# Tuning a nanobody against an Actinomycetota plasmid stabilization protein

The surface this nanobody covers is a helical face and an adjoining β-strand on a plasmid stabilization protein from Actinomycetota. It mixes nonpolar side chains and a tyrosine with charged arginines and glutamates.

Target sequence: MSEPGEGYRLVMARSAARALATVPEKVATAVYEFVTGPLPENPRRVGKPLDPPLAPACSARRGTYRVLYLINDANRTVEVTAISHRADAYRSSS

Starting nanobody: EVQVVESGGGLVQPGGSLRLSCAASGFTYDADSTVIAWYRQAPGNQHERVAIILAKSATSYPDSVKGRFTISRDNAKNTGYLQMNSLKSEDTAVYYCAREVLGGENGPLPTYWGQGTQVTVSS

In silico complex, binder last:
Amino acid sequence: MSEPGEGYRLVMARSAARALATVPEKVATAVYEFVTGPLPENPRRVGKPLDPPLAPACSARRGTYRVLYLINDANRTVEVTAISHRADAYRSSS
Amino acid sequence: EVQVVESGGGLVQPGGSLRLSCAASGFTYDADSTVIAWYRQAPGNQHERVAIILAKSATSYPDSVKGRFTISRDNAKNTGYLQMNSLKSEDTAVYYCAREVLGGENGPLPTYWGQGTQVTVSS
């Protein structure tokens, strides 16, 4: 038997992918390793759900930057929707 | 048609160096949305990622190659490189270049793979 509780498939919004090009280098590599490894492996362990109006999105911190994501248990996917500065992660996207 | 072609593999003595190249053609995605990665696979082992380089030069390496391998990219030539120094017999493997497109709108992100290039480190 391989791994118990098969991980999730990663889905990444285009804006989140572009954000990796704009953050500091050490943050970018840490976020990339996080979203391609621990996050899809156990998305509920590595972050926490946000309060409205951002619910049901979840947030995980990487230094001064946050990763916002949505868990879809039916499809077994985790969609990264934003990578932003922690203060900016709670603002509206307008 | 997207093509990814590795080159630069070969036979080298322990302690030697090789430089692998990864040229892509027909690739129309912006450099800002692509990652270049190098993987290797030896017989009987799973694939191991040995280097990544993000759009703006951020890099990452596992401990097994850190300090010995350096990834780089030349976006004007649509080419990635892996400089491998201080090679050991344990580095013997087929090395694959992958072009990973981050940020899909509808489902899984496309990844384009080369056919691989053999690196053999042997006395």

Numbering is sequential along each chain and follows no antibody scheme. Initially, the binder's CDR2 lies against the helical face, CDR3 reaches the strand around target M12, and all three CDRs meet target Y32. The structures are predicted, and every effect on binding is a computed judgment of the modelled interface, with nothing measured. Each round starts from the best design so far, called the parent.

## Round 1: P108E

The CDR3 replacement P108E ranks better than the starting design. Proline rests against target R9, whereas glutamate only grazes R9 and V11. The larger changes are nearby: binder G107 gains a backbone hydrogen bond with target M12, and binder L109 settles onto target L10 and V11, although binder E105 loses its salt bridge to target R14. Removing the rigid proline may let the loop align with the strand. P108E is carried forward.

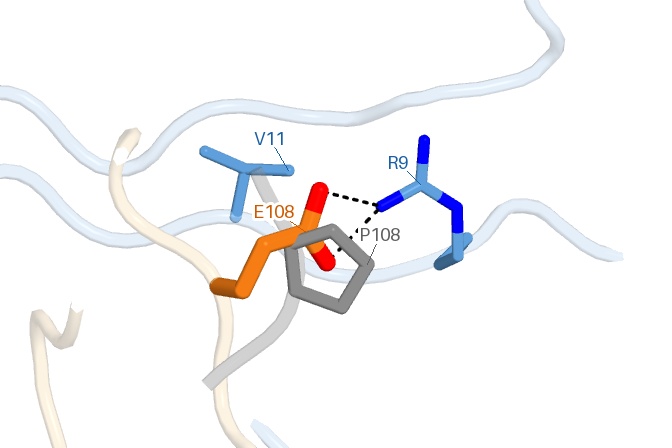
P108E beside target R9 and V11, with the old side chain gray, the new one orange and target residues blue. Only one of the repeated predictions is pictured each time, with dashes for its possible hydrogen bonds; the description keeps to bonds found in a majority of the models.

## Round 2: L109R

With L109R in CDR3, predicted binding is about the same. Leucine covers target L10, V11 and M12, while arginine keeps only L10. New packing of binder E100 and L102 against target Y32 may offset that loss. The parent keeps leucine.

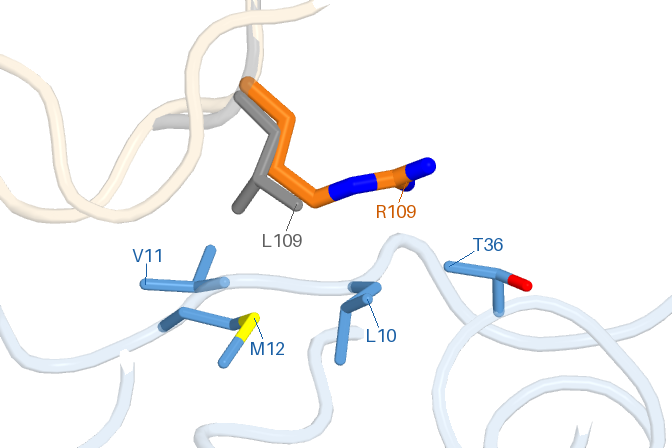
L109R with target L10, V11, M12 and T36.

## Round 3: S33F

S33F in CDR1 is computed to be favorable. Serine has no lasting contact with the target, but phenylalanine lies against target R14, A17 and R18, and binder G103 gains a backbone hydrogen bond to that R14. Alanine and the aliphatic stems of the arginines plausibly offer the ring a nonpolar bed. This design becomes the parent.

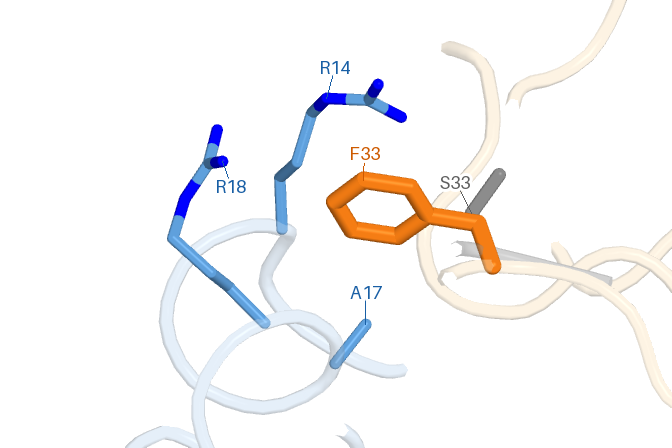
S33F with target R14, A17 and R18.

## Round 4: A58M

After A58M in CDR2, predicted affinity falls. Alanine touches target E25, and methionine extends to A21 and A28 as well. However, binder K56 loses target A21 and binder L54 loses target A28, so the longer chain seems merely to displace its neighbors. Alanine stays.

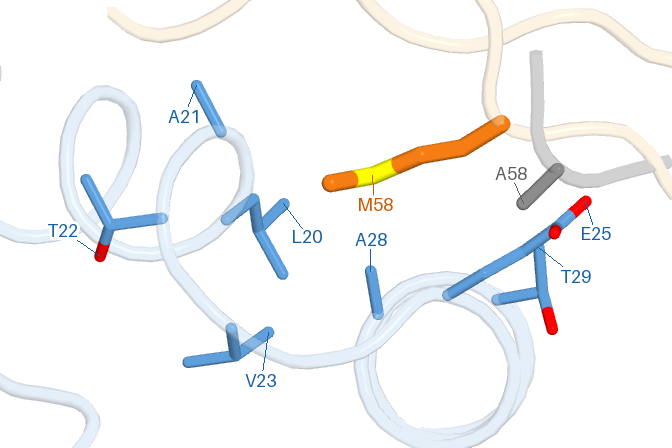
A58M among target residues including A21, E25 and A28.

## Round 5: L54G and L102I

Pairing L54G in CDR2 with L102I in CDR3 ranks far worse. In the parent, binder L54 covers target A28, T29 and Y32, and binder L102 meets target M12. The variant cannot be placed reliably on the target. Glycine removes a nonpolar side chain and isoleucine moves a branch toward the backbone, so either could spoil the fit. Both leucines are retained.

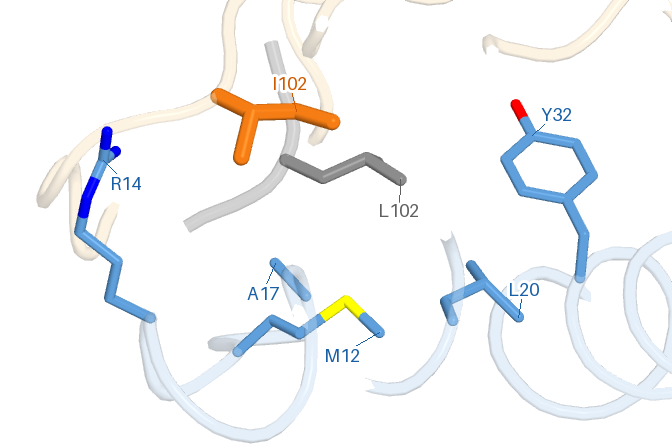
L102I, with the variant overlaid on the parent's pose, near target M12, R14, A17, L20 and Y32.

## Round 6: T59N and E108Q

T59N in CDR2 and E108Q in CDR3 together leave the ranking essentially unchanged. Either residue at binder position 59 only brushes target T29. Binder E108 forms a salt bridge with target R9 in the current parent, which glutamine reduces to a glancing contact. That charge pair therefore looks dispensable, as exposed salt bridges often are. Neither replacement is kept.

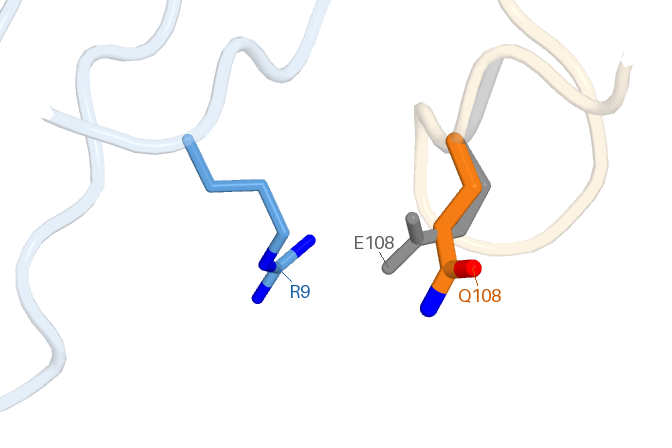
E108Q beside target R9.

## Round 7: F33L

F33L in CDR1 makes little difference to predicted affinity. Leucine covers the same target R14, A17 and R18, while binder D30 gains a salt bridge to R18 and binder L102 reaches target Y32. This patch appears to accept nonpolar bulk with or without a ring. Phenylalanine remains in the parent.

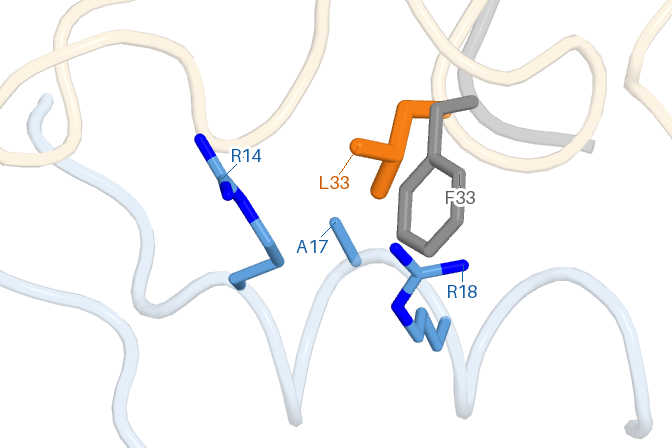
F33L with target R14, A17 and R18.

## Round 8: I52F and E100Q

The combination of I52F in CDR2 and E100Q in CDR3 is favored by the calculation. Isoleucine reaches only target Y32, whereas phenylalanine spans T29, Y32 and E33. Glutamine preserves the hydrogen bond that glutamate makes to target Y32, and binder R49 loses its salt bridge to target E33. Broader helix coverage is a plausible reason, but removing a charge from the interface could also help, and neither is tested alone. Both are carried forward.

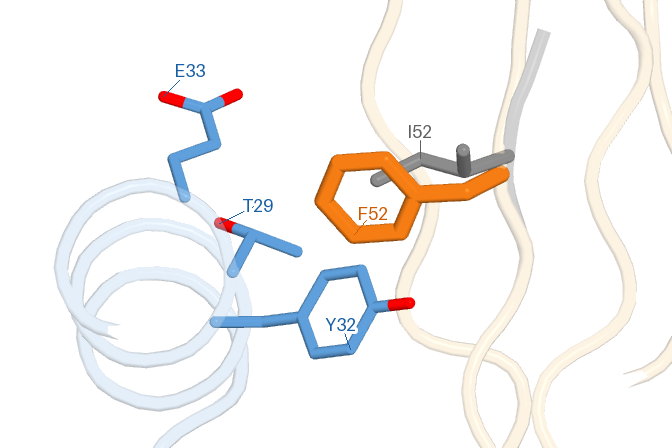
I52F with target T29, Y32 and E33.

## Round 9: L54V

L54V in CDR2 ranks level with the parent. The shorter valine gives up target A28, T29 and Y32 and touches L20 instead. Binder D32 and A55 take over from K56 at target A21, suggesting that the loops adjust enough to compensate. The parent is unchanged.

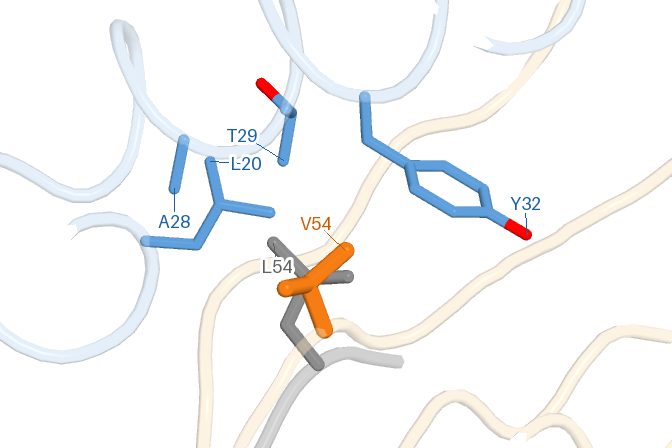
L54V with target L20, A28, T29 and Y32.

## Round 10: G103F

With G103F in CDR3, predicted binding is weaker. Glycine's backbone hydrogen bond to target R14 gives way to ring contacts with A13 and R14. Next door, binder L102 moves off target M12 onto L20 and Y32. The added bulk probably distorts a closely fitting loop, and glycine is retained.

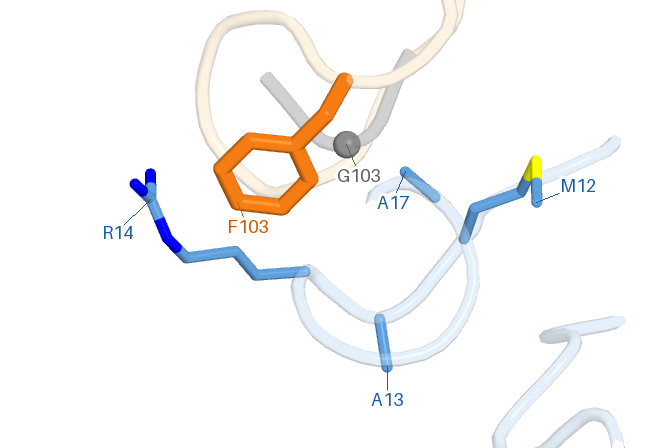
G103F with target M12, A13, R14 and A17.

## Round 11: Q100W

Q100W in CDR3 is strongly disfavored by the calculation. Glutamine hydrogen-bonds to target Y32, while the tryptophan variant has no dependable binding arrangement. Since glutamate and glutamine both fit here, the large indole may simply lack room. Glutamine stays.

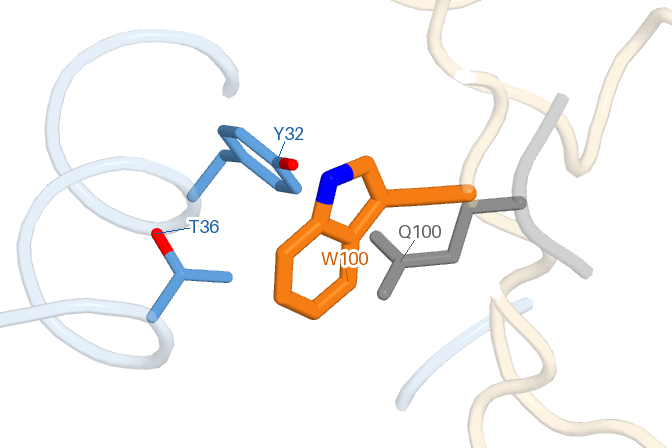
Q100W near target Y32 and T36.

## Round 12: F52I and L109P

When F52I in CDR2 accompanies L109P in CDR3, predicted affinity falls sharply. Isoleucine keeps target Y32 but loses T29 and E33, and proline keeps target L10 but loses V11 and M12. Binder L102 also leaves target M12, while the salt bridge from binder R49 to target E33 returns. Packing thins on helix and strand together, so the blame cannot be assigned to one replacement. Both are discarded.

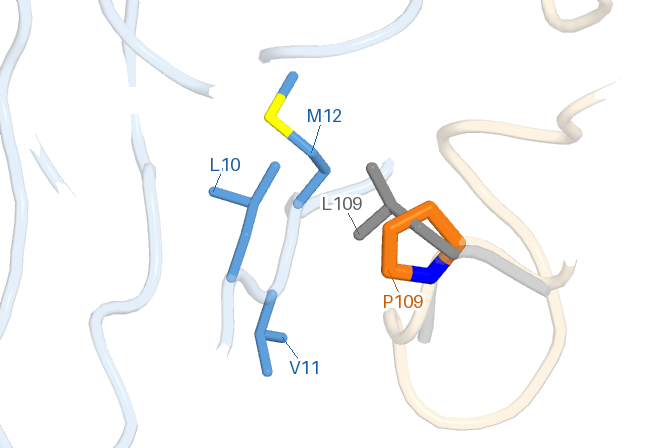
L109P with target L10, V11 and M12.

## Round 13: L54I and A58S

The CDR2 pair L54I and A58S is computed to be roughly neutral. Isoleucine retains target A28, T29 and Y32, and serine retains target E25. Binder T59 adds a backbone hydrogen bond to that E25, and binder D32 and A55 replace K56 against target A21. Similarly sized side chains seem tolerated, but the parent stands.

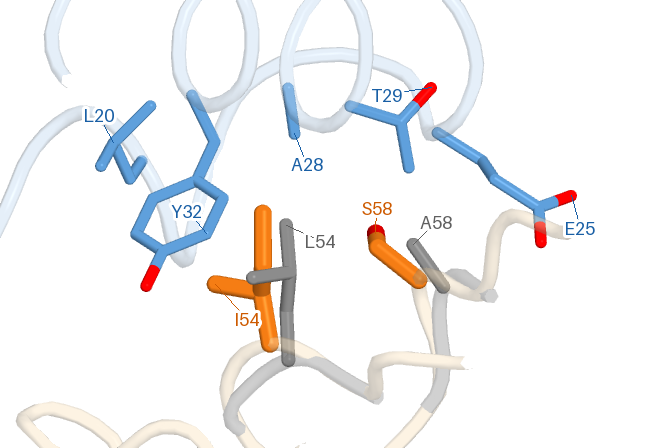
L54I and A58S with target L20, E25, A28, T29 and Y32.

## Round 14: D30W

D30W in CDR1 ranks worse. Aspartate only skims target R14, and tryptophan finds no consistent partner, so the contacts do not explain the result. Losing a negative charge near the target's arginines is one possibility. Aspartate is kept.

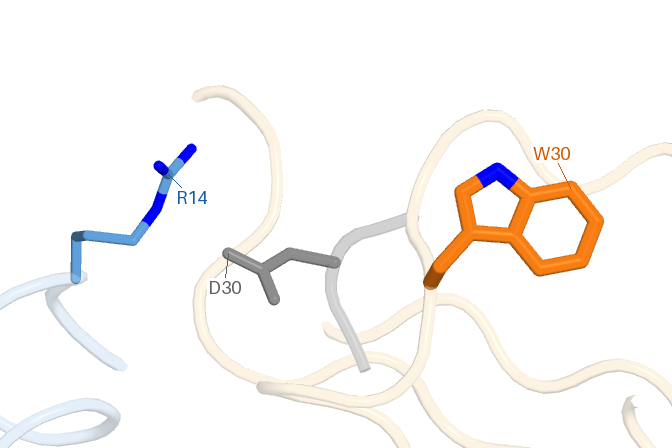
D30W near target R14.

## Round 15: S57T

S57T in CDR2 leaves predicted binding about where it is. Serine hardly reaches target E25, whereas threonine hydrogen-bonds to it. Meanwhile, binder L54 trades target T29 and Y32 for L20, and binder D32 replaces K56 at target A21. The gains and losses may cancel, and the replacement is not adopted.

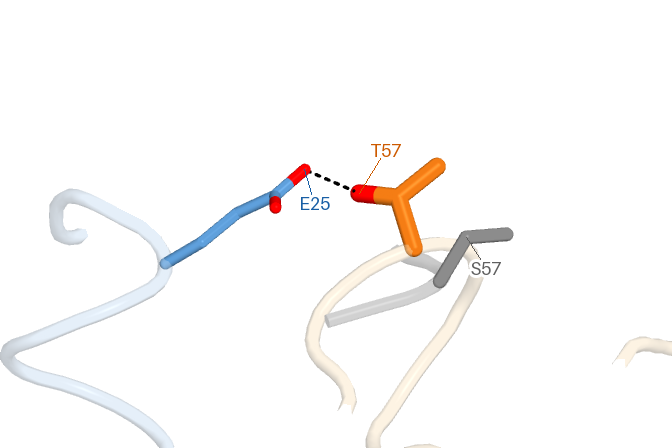
S57T beside target E25.

## Round 16: F52D and L109F

Together, F52D in CDR2 and L109F in CDR3 are computed to be highly unfavorable. The parent's F52 covers target T29, Y32 and E33, and its L109 lies along the strand, but the variant yields no trustworthy complex to compare. Aspartate would put a negative charge near target E33, and phenylalanine might crowd the strand. Either could be responsible, and neither is kept.

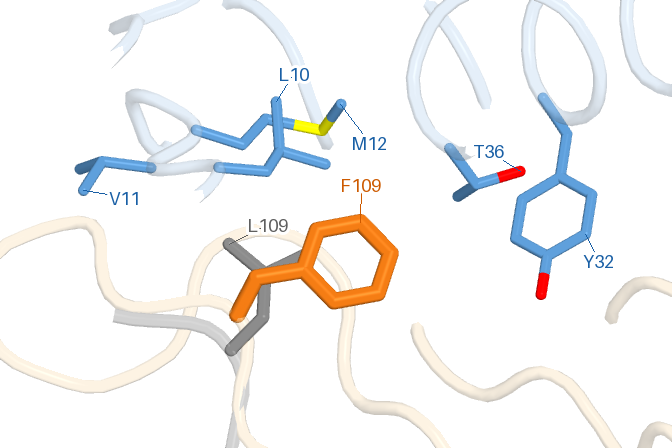
L109F with target L10, V11, M12, Y32 and T36.

## Round 17: V35I and L109F

Combining V35I in CDR1 with L109F in CDR3 makes predicted binding much weaker. Isoleucine touches target Y32 just as valine does. Phenylalanine keeps target L10 and M12, loses V11, and adds Y32 and T36, while binder L102 gains target L20. These contacts offer no clear explanation, though enlarging both side chains beside target Y32 could overcrowd it. The parent is retained.

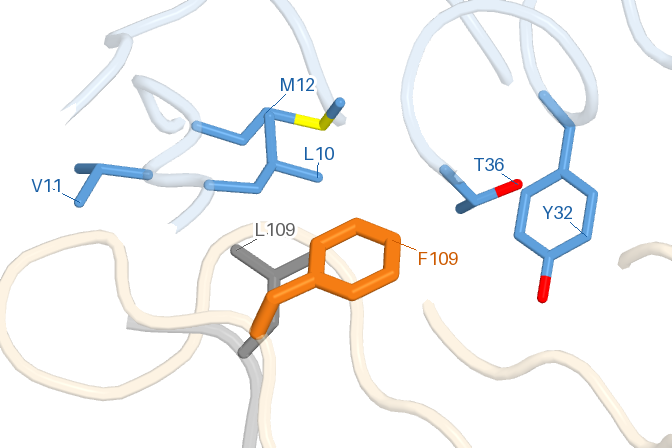
L109F, from the V35I pairing, with target L10, V11, M12, Y32 and T36.

## What this target wants from a binder

The best design is the one from round 8, carrying S33F, I52F, E100Q and P108E. It ranks far better than the start, and its interface is predicted with confidence.

Final nanobody: EVQVVESGGGLVQPGGSLRLSCAASGFTYDADFTVIAWYRQAPGNQHERVAFILAKSATSYPDSVKGRFTISRDNAKNTGYLQMNSLKSEDTAVYYCARQVLGGENGELPTYWGQGTQVTVSS

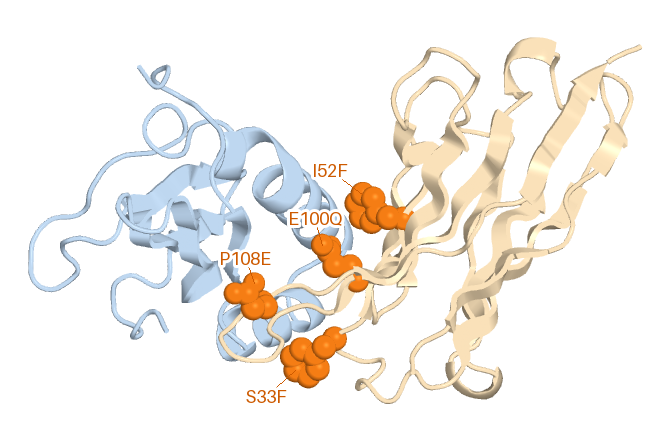
The final complex, with the target pale blue, the binder pale orange and side chains that differ from the start as orange spheres.

On the helical face, the predictions favor broad nonpolar coverage. Binder position 33 suits phenylalanine or leucine against target R14, A17 and R18. Around target Y32, the preferred combination is binder F52 for packing and Q100 for a hydrogen bond, supported by V35 and a branched aliphatic residue at 54. Binder position 58 does best when small.

Along the strand, they favor a CDR3 whose backbone can hydrogen-bond to target M12 and nearby R14, with binder L102 and L109 packed alongside. That means glycine at binder position 103 and glutamate or glutamine in place of proline at 108.

The calculations argue against added bulk at binder positions 30, 58, 100 and 103. They also disfavor the paired changes that strip nonpolar surface from 52 or 54, or put proline or phenylalanine at 109, although those effects are not isolated. Extra contacts seem most useful when they leave the neighbors' packing and backbone hydrogen bonds intact.